Side-chain changes in a minibinder against a Swt1-like HEPN domain-containing protein

The target is a bacterial Swt1-like HEPN domain-containing protein.

Target sequence: MAALYVAFFCLENAVRDLISERLLERKGINWWDECVSPKIKRDVESLKVKEEKNKYHAQRSPALIGYTMFGNLAQIIINNWQEFSDLFPDQAWITSRFNDLEMSRNIIMHTGILPDIEIERIESIVRDWIRQVG

Starting binder sequence: SPEDEARAREVAERLAAFLRANRDAPPSEALEREFERLYREVLEALERAPEGRDWALELIEEEIARSPMFLQMFLRIFLRMR

Predicted complex (target, then binder):
Amino acid sequence: MAALYVAFFCLENAVRDLISERLLERKGINWWDECVSPKIKRDVESLKVKEEKNKYHAQRSPALIGYTMFGNLAQIIINNWQEFSDLFPDQAWITSRFNDLEMSRNIIMHTGILPDIEIERIESIVRDWIRQVG
Amino acid sequence: SPEDEARAREVAERLAAFLRANRDAPPSEALEREFERLYREVLEALERAPEGRDWALELIEEEIARSPMFLQMFLRIFLRMR
């Protein structure tokens, strides 16, 4: 389970890095305001306020994208598809995998345990990511 | 036990220091092998001191997040450990 937690963390941050680098390069320094939907901005702000009420204990990130989850990340990619379409075969590739990741994280959060078959799905997704982007 | 917790902190701090010291290093197989070796030590220590898991992982994750190289290395390490 410890390795799985770190794998989710690494994958989330790899996706965040890809989005940040690509959109900064192509849209400029105001990419967050220009490319991210109002709903995602609100979700991020709500989580940021909640985290600020607690001592820093998870990750310290000055960047707003650091507060996004896999569902948010998928929507950012899909909503800006022309900036990412060279890396991925289609939008379904993103939505299918990121939805699975989001569901698996929710299972872990509720039970603390992920069945072996779900772990194998995560491994498959990690392998697919490395193939496409790594 | 307090001894097991102290060991878990020690190995987690050693891995974090390794990541910090090598954040700007070029990718290499040797670097990835050392990362994997240190991470396996952390996992072994956490088996004996599971109550230390949250802070040990948080410490390590903070350093990994500062380097795209280490994010990718960890994903490869993860696949090898499975």

All structures and binding effects here are model predictions, and experiments might show otherwise.

1. The starting binder is the first template, the best design so far, on which changes are made. Leu71→Arg and Leu75→Ile both alter its helix 4, where Leu71 lies against target Cys10 and Asn13, and Leu75 against target Ala7, Cys10, Leu11 and Val126. The modelled interface deteriorates sharply, and neither change is kept. The binder can no longer be placed reliably. A charge beside a largely nonpolar patch could be responsible, as could the different branching of isoleucine.

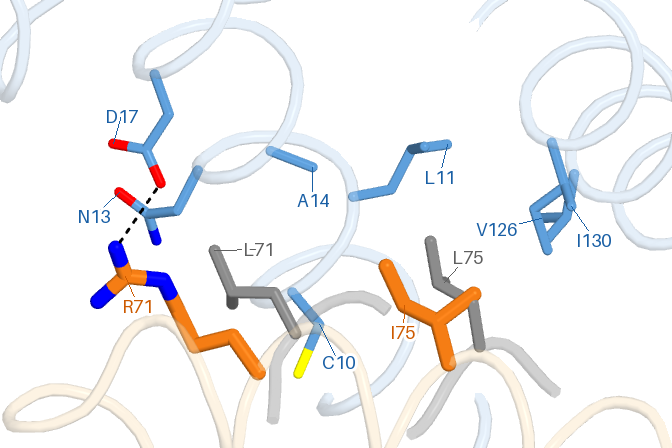
Binder Leu71→Arg and Leu75→Ile, with old side chains in gray, new ones in orange, and target residues including Cys10, Leu11, Asn13 and Val126 in blue. Dashes in these pictures mark polar contacts in a single prediction; some don't hold up in repeat predictions, and the text doesn't count them.

2. Leu75→Pro replaces the same leucine, while Arg76→Leu alters its neighbour, which only grazes target Ile130. This design comes out far behind in the prediction and is dropped. No dependable binding geometry emerges. Proline lacks the backbone NH needed for helical hydrogen bonding and may distort helix 4, although its effect is not isolated.

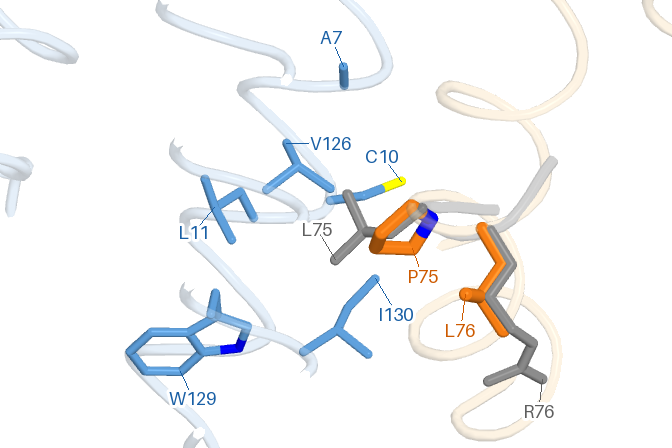
Binder Leu75→Pro and Arg76→Leu, with target Ala7, Cys10, Leu11, Val126, Trp129 and Ile130.

3. Glu61→Lys in helix 3 is combined with Phe78→Trp in helix 4. The glutamate contacts target Val6 and Phe9, and the phenylalanine sits among target Ala3, Leu4, Ala7, Glu123 and Val126. The modelled interface improves, and this design becomes the template. Both new residues keep the old partners. Lys61 also packs against target Tyr5 and hydrogen-bonds to it, while Trp78 extends to target Ile122; binder Tyr39 loses its packing and hydrogen bond with target Ala3. The larger indole may better fill the space between the target's helices, but either change could account for the gain.

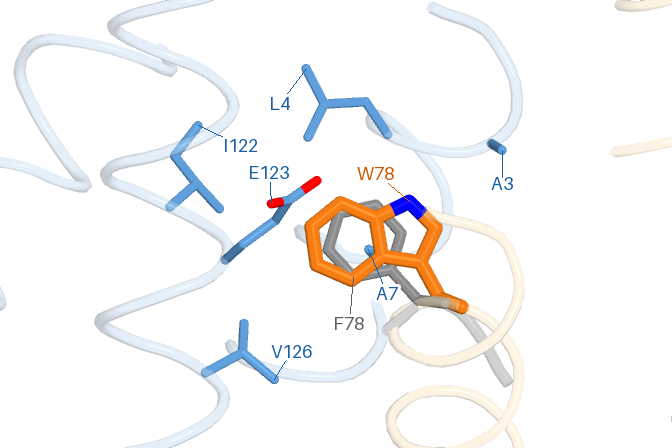
Binder Phe78→Trp among target Ala3, Leu4, Ala7, Ile122, Glu123 and Val126.

4. Glu62→Ala removes a helix 3 carboxylate that only brushes target Arg60. The prediction is essentially unchanged, so the template stands. Ala62 has no persistent target contact, suggesting a peripheral position. Binder Lys61 loses both its packing and its hydrogen bond with target Tyr5, apparently at little cost.

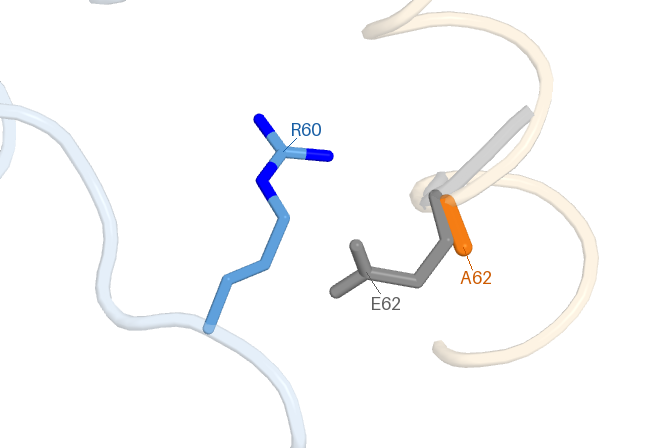
Binder Glu62→Ala, shown with target Arg60.

5. Lys61→Ala and Trp78→Tyr are made together. In the template, the lysine engages target Tyr5, Val6 and Phe9, and the tryptophan bridges from target Ala3, Leu4 and Ala7 to Ile122, Glu123 and Val126. A large deterioration of the modelled interface follows, and the pair is discarded. Ala61 reaches only target Phe9. Tyr78 hydrogen-bonds to target Glu123 but gives up Ile122 and Val126, while binder Leu75 picks up target Ile130. Lost nonpolar packing at either changed site plausibly outweighs the new hydrogen bond.

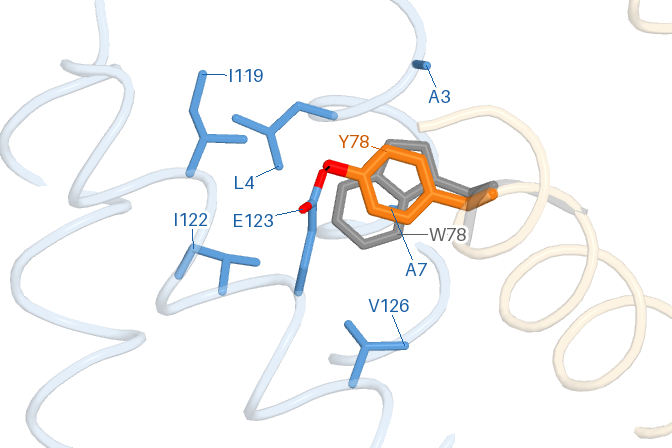
Binder Trp78→Tyr, with target residues including Ala3, Leu4, Ala7, Ile122, Glu123 and Val126.

6. Arg53→Lys exchanges one basic residue for another in helix 3, where the arginine rests on target Ala2. The design comes out level in the prediction and is not adopted. Lys53 still meets that alanine, which suggests that the guanidinium group is dispensable. The hydrogen bond from binder Lys61 to target Tyr5 again disappears without evident penalty.

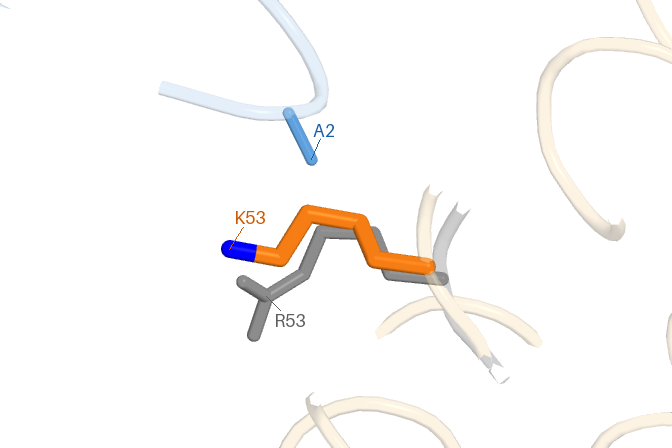
Binder Arg53→Lys beside target Ala2.

7. Leu75→Met and Leu79→Phe affect successive turns of helix 4. Leu75 covers target Ala7, Cys10, Leu11 and Val126, and Leu79 lies along target Glu123, Val126 and Arg127. In the prediction this design falls far behind the template, which is retained. No trustworthy arrangement of the complex is available to explain the loss. Both replacements are hydrophobic, so the difficulty may be one of shape, such as the bulk of the aromatic ring.

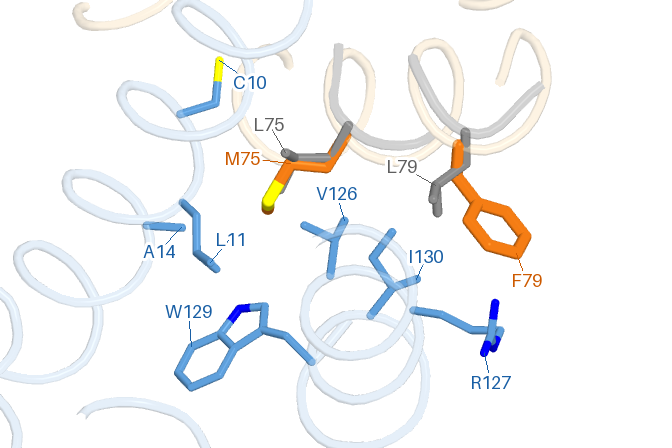
Binder Leu75→Met and Leu79→Phe, with target residues including Cys10, Leu11, Val126 and Arg127.

8. Lys61→Glu restores the starting residue opposite target Tyr5, Val6 and Phe9, and Leu75→Ile reshapes the side chain facing target Ala7, Cys10, Leu11 and Val126. The modelled interface deteriorates greatly, and both changes are set aside. Glu61 touches target Tyr5 and Phe9 without a hydrogen bond, while Ile75 meets only target Cys10 and Ile130. Isoleucine branches at the β-carbon, close to the backbone, and may fit this site poorly, though the charge reversal could also contribute.

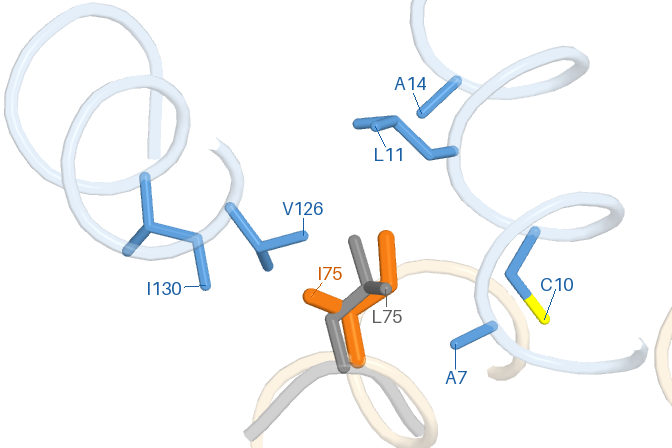
Binder Leu75→Ile, with target Ala7, Cys10, Leu11, Ala14, Val126 and Ile130.

9. Glu62→Lys reverses a charge in marginal contact with target Arg60, and Leu75→Tyr replaces the leucine set among target Ala7, Cys10, Leu11 and Val126. The prediction puts this design far behind, leaving the template as it is. The binder's position on the target becomes uncertain. Since position 62 tolerates alanine, the likelier cause is a large, polar-tipped ring in a snug nonpolar site, but the changes are not separated.

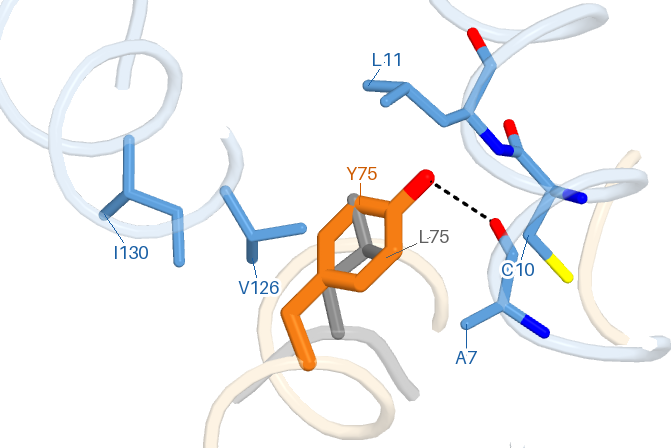
Binder Leu75→Tyr, with target Ala7, Cys10, Leu11, Val126 and Ile130.

10. Pro68→Thr alters the beginning of helix 4, where the proline makes only glancing contact with target Asp17. This design comes out ahead in the prediction and takes over as the template. Thr68 lies against the aspartate and hydrogen-bonds to it, while the bond between binder Lys61 and target Tyr5 is lost. Unlike proline, threonine can donate hydrogen bonds, which probably suits this acidic part of the target.

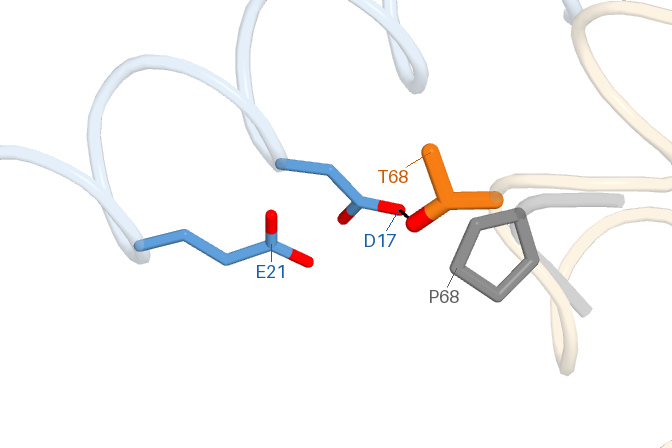
Binder Pro68→Thr near target Asp17 and Glu21.

11. Leu75→Val shortens the side chain that contacts target Ala7, Cys10, Leu11 and Val126. The modelled interface deteriorates, so leucine stays. Val75 keeps target Cys10, Leu11 and Val126 but trades Ala7 for Ile130, and binder Lys61 regains its hydrogen bond to target Tyr5. A short, β-branched residue probably fills the site less well, and valine is also less favorable in a helix.

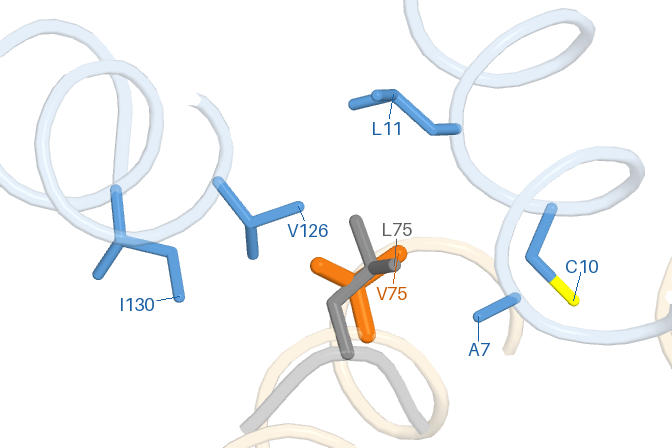
Binder Leu75→Val, with target Ala7, Cys10, Leu11, Val126 and Ile130.

12. Arg53→Asn puts a shorter, neutral residue in place of the arginine that touches target Ala2. The modelled interface holds steady, and the template is kept. Asn53 makes no lasting contact with the target, while binder Thr68 gains a hydrogen bond to target Glu21. Taken with the lysine variant, this suggests that position 53 contributes little.

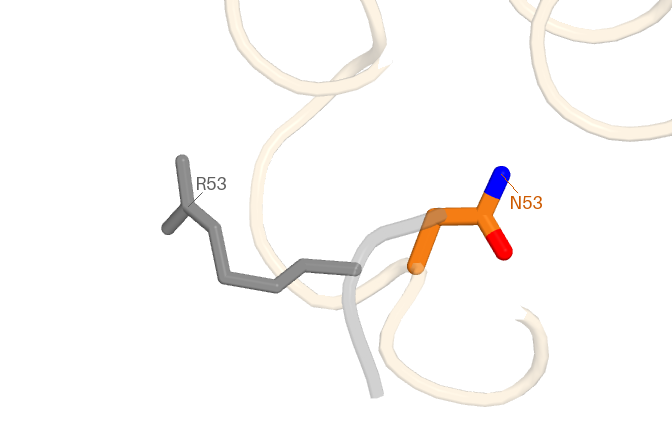
Binder Arg53→Asn, with the old binder overlaid on the new pose and no target residue near enough to draw.

13. Lys61→His places an imidazole ring where the lysine now lies across target Tyr5, Val6 and Phe9. The design comes out a long way behind in the prediction, and lysine is retained. His61 touches the same target residues, and elsewhere binder Leu57 loses target Val6. These contacts do not explain so large an effect. Lysine's flexibility or more dependable positive charge may matter.

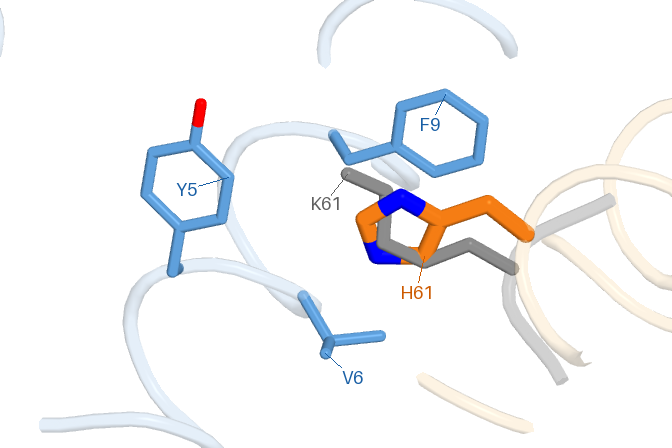
Binder Lys61→His against target Tyr5, Val6 and Phe9.

14. Leu57→Phe in helix 3 accompanies Arg76→Ile in helix 4. The leucine contacts target Ala2 and Val6, and in this template the arginine rests against target Ile130. The prediction shows no appreciable difference, and neither change is carried forward. Phe57 adds target Ala3 to the old contacts, Ile76 stays on target Ile130, and binder Lys61 loses target Tyr5. Greater hydrophobicity at these sites seems to offer little, unless opposing effects cancel.

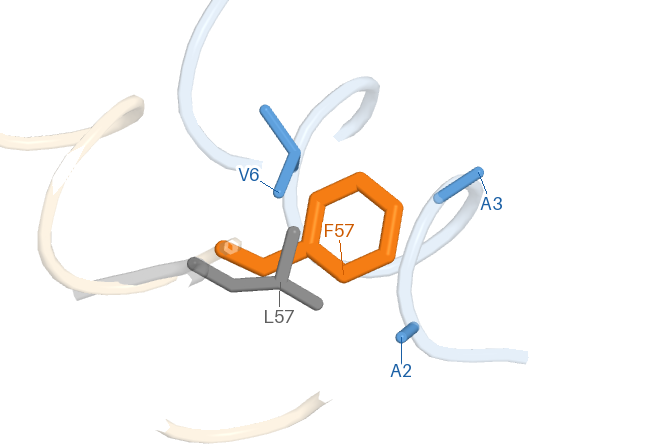
Binder Leu57→Phe beside target Ala2, Ala3 and Val6.

15. Phe74→Leu substitutes a smaller, aliphatic side chain for the helix 4 ring that lies on target Val6, Ala7 and Cys10. The modelled interface improves, making this design the template. Leu74 has the same partners, but the surrounding contacts shift. Binder Tyr39 gains target Val6, binder Leu43 gains target Ala3, and binder Thr68 hydrogen-bonds to target Glu21. Meanwhile, binder Arg53 leaves target Ala2, and binder Leu57 and Lys61 leave target Val6. The smaller residue may let the binder settle with helix 2 closer to the target.

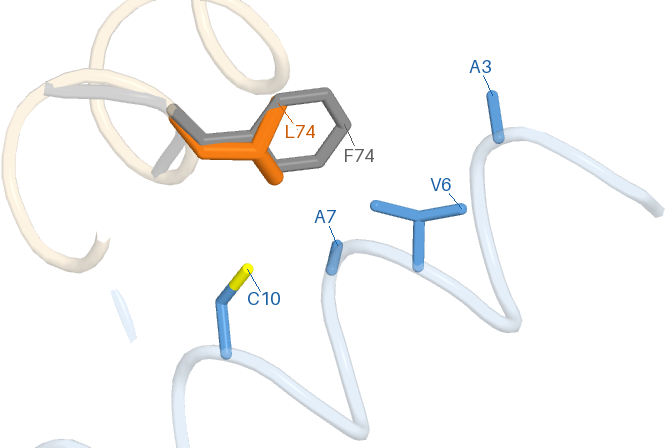
Binder Phe74→Leu, with target Ala3, Val6, Ala7 and Cys10.

16. Leu75→Met is made alone, at the leucine that still contacts target Ala7, Cys10, Leu11 and Val126. Design and template come out about even in the prediction, and leucine remains. Met75 keeps all these partners except Ala7, and binder Ile64 loses target Cys10. A flexible, unbranched chain seems acceptable here, so valine's deficit probably reflects its shape more than the missing Ala7 contact. The result also casts suspicion on Leu79→Phe in design 7, although the templates differ.

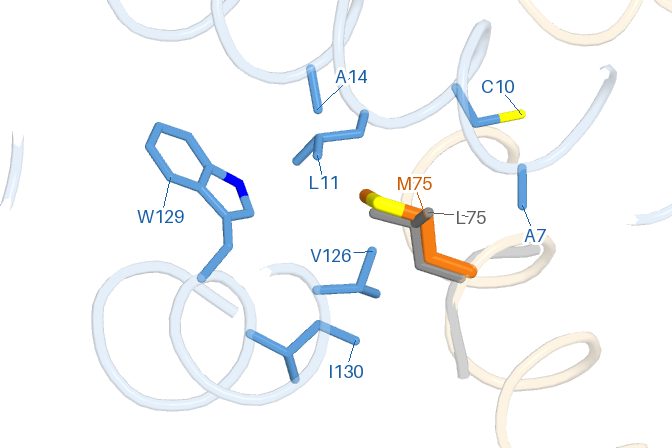
Binder Leu75→Met, with target residues including Ala7, Cys10, Leu11 and Val126.

The best design overall is design 15, which carries Glu61→Lys, Pro68→Thr, Phe74→Leu and Phe78→Trp and comes out far ahead of the starting binder in the prediction.

Final binder sequence: SPEDEARAREVAERLAAFLRANRDAPPSEALEREFERLYREVLEALERAPEGRDWALELIKEEIARSTMFLQMLLRIWLRMR

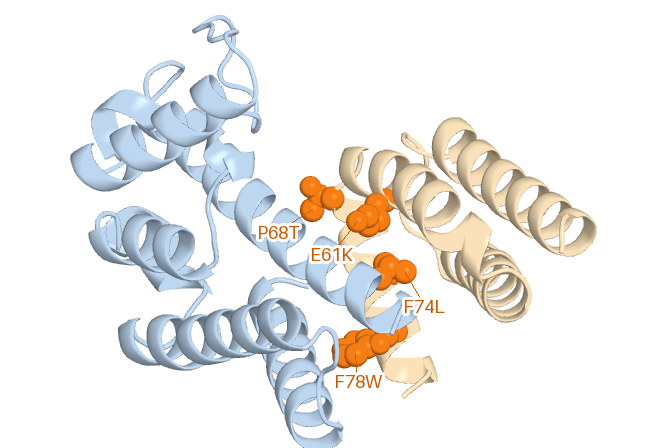
The final complex, with the target in pale blue, the binder in pale orange, and side chains that differ from the start as orange spheres.

The predictions favor a binder that lays the nonpolar face of helix 4 across the target helices bearing Ala7, Cys10 and Val126. Binder Leu71, Leu74, Leu75, Trp78 and Leu79 form that face, and fit appears to matter more than size. Leucine is preferred to phenylalanine at position 74, and position 75 accepts leucine or methionine. Tryptophan at 78 reaches target Ile122, though its predicted benefit is not separated from that of lysine at 61, which rests on target Phe9. At the acidic margins, the predictions favor a hydrogen-bond donor, threonine, at binder position 68 facing target Asp17 and Glu21. Binder Arg82, never varied, forms a salt bridge with target Glu123.

Changes at binder positions 53 and 62 alone, or at 57 and 76 together, make little predicted difference. The predictions argue directly against valine at 75 and histidine at 61. On the weaker evidence of paired changes, they also disfavor isoleucine, proline or tyrosine at 75, arginine at 71, tyrosine at 78, phenylalanine at 79, and alanine or glutamate at 61.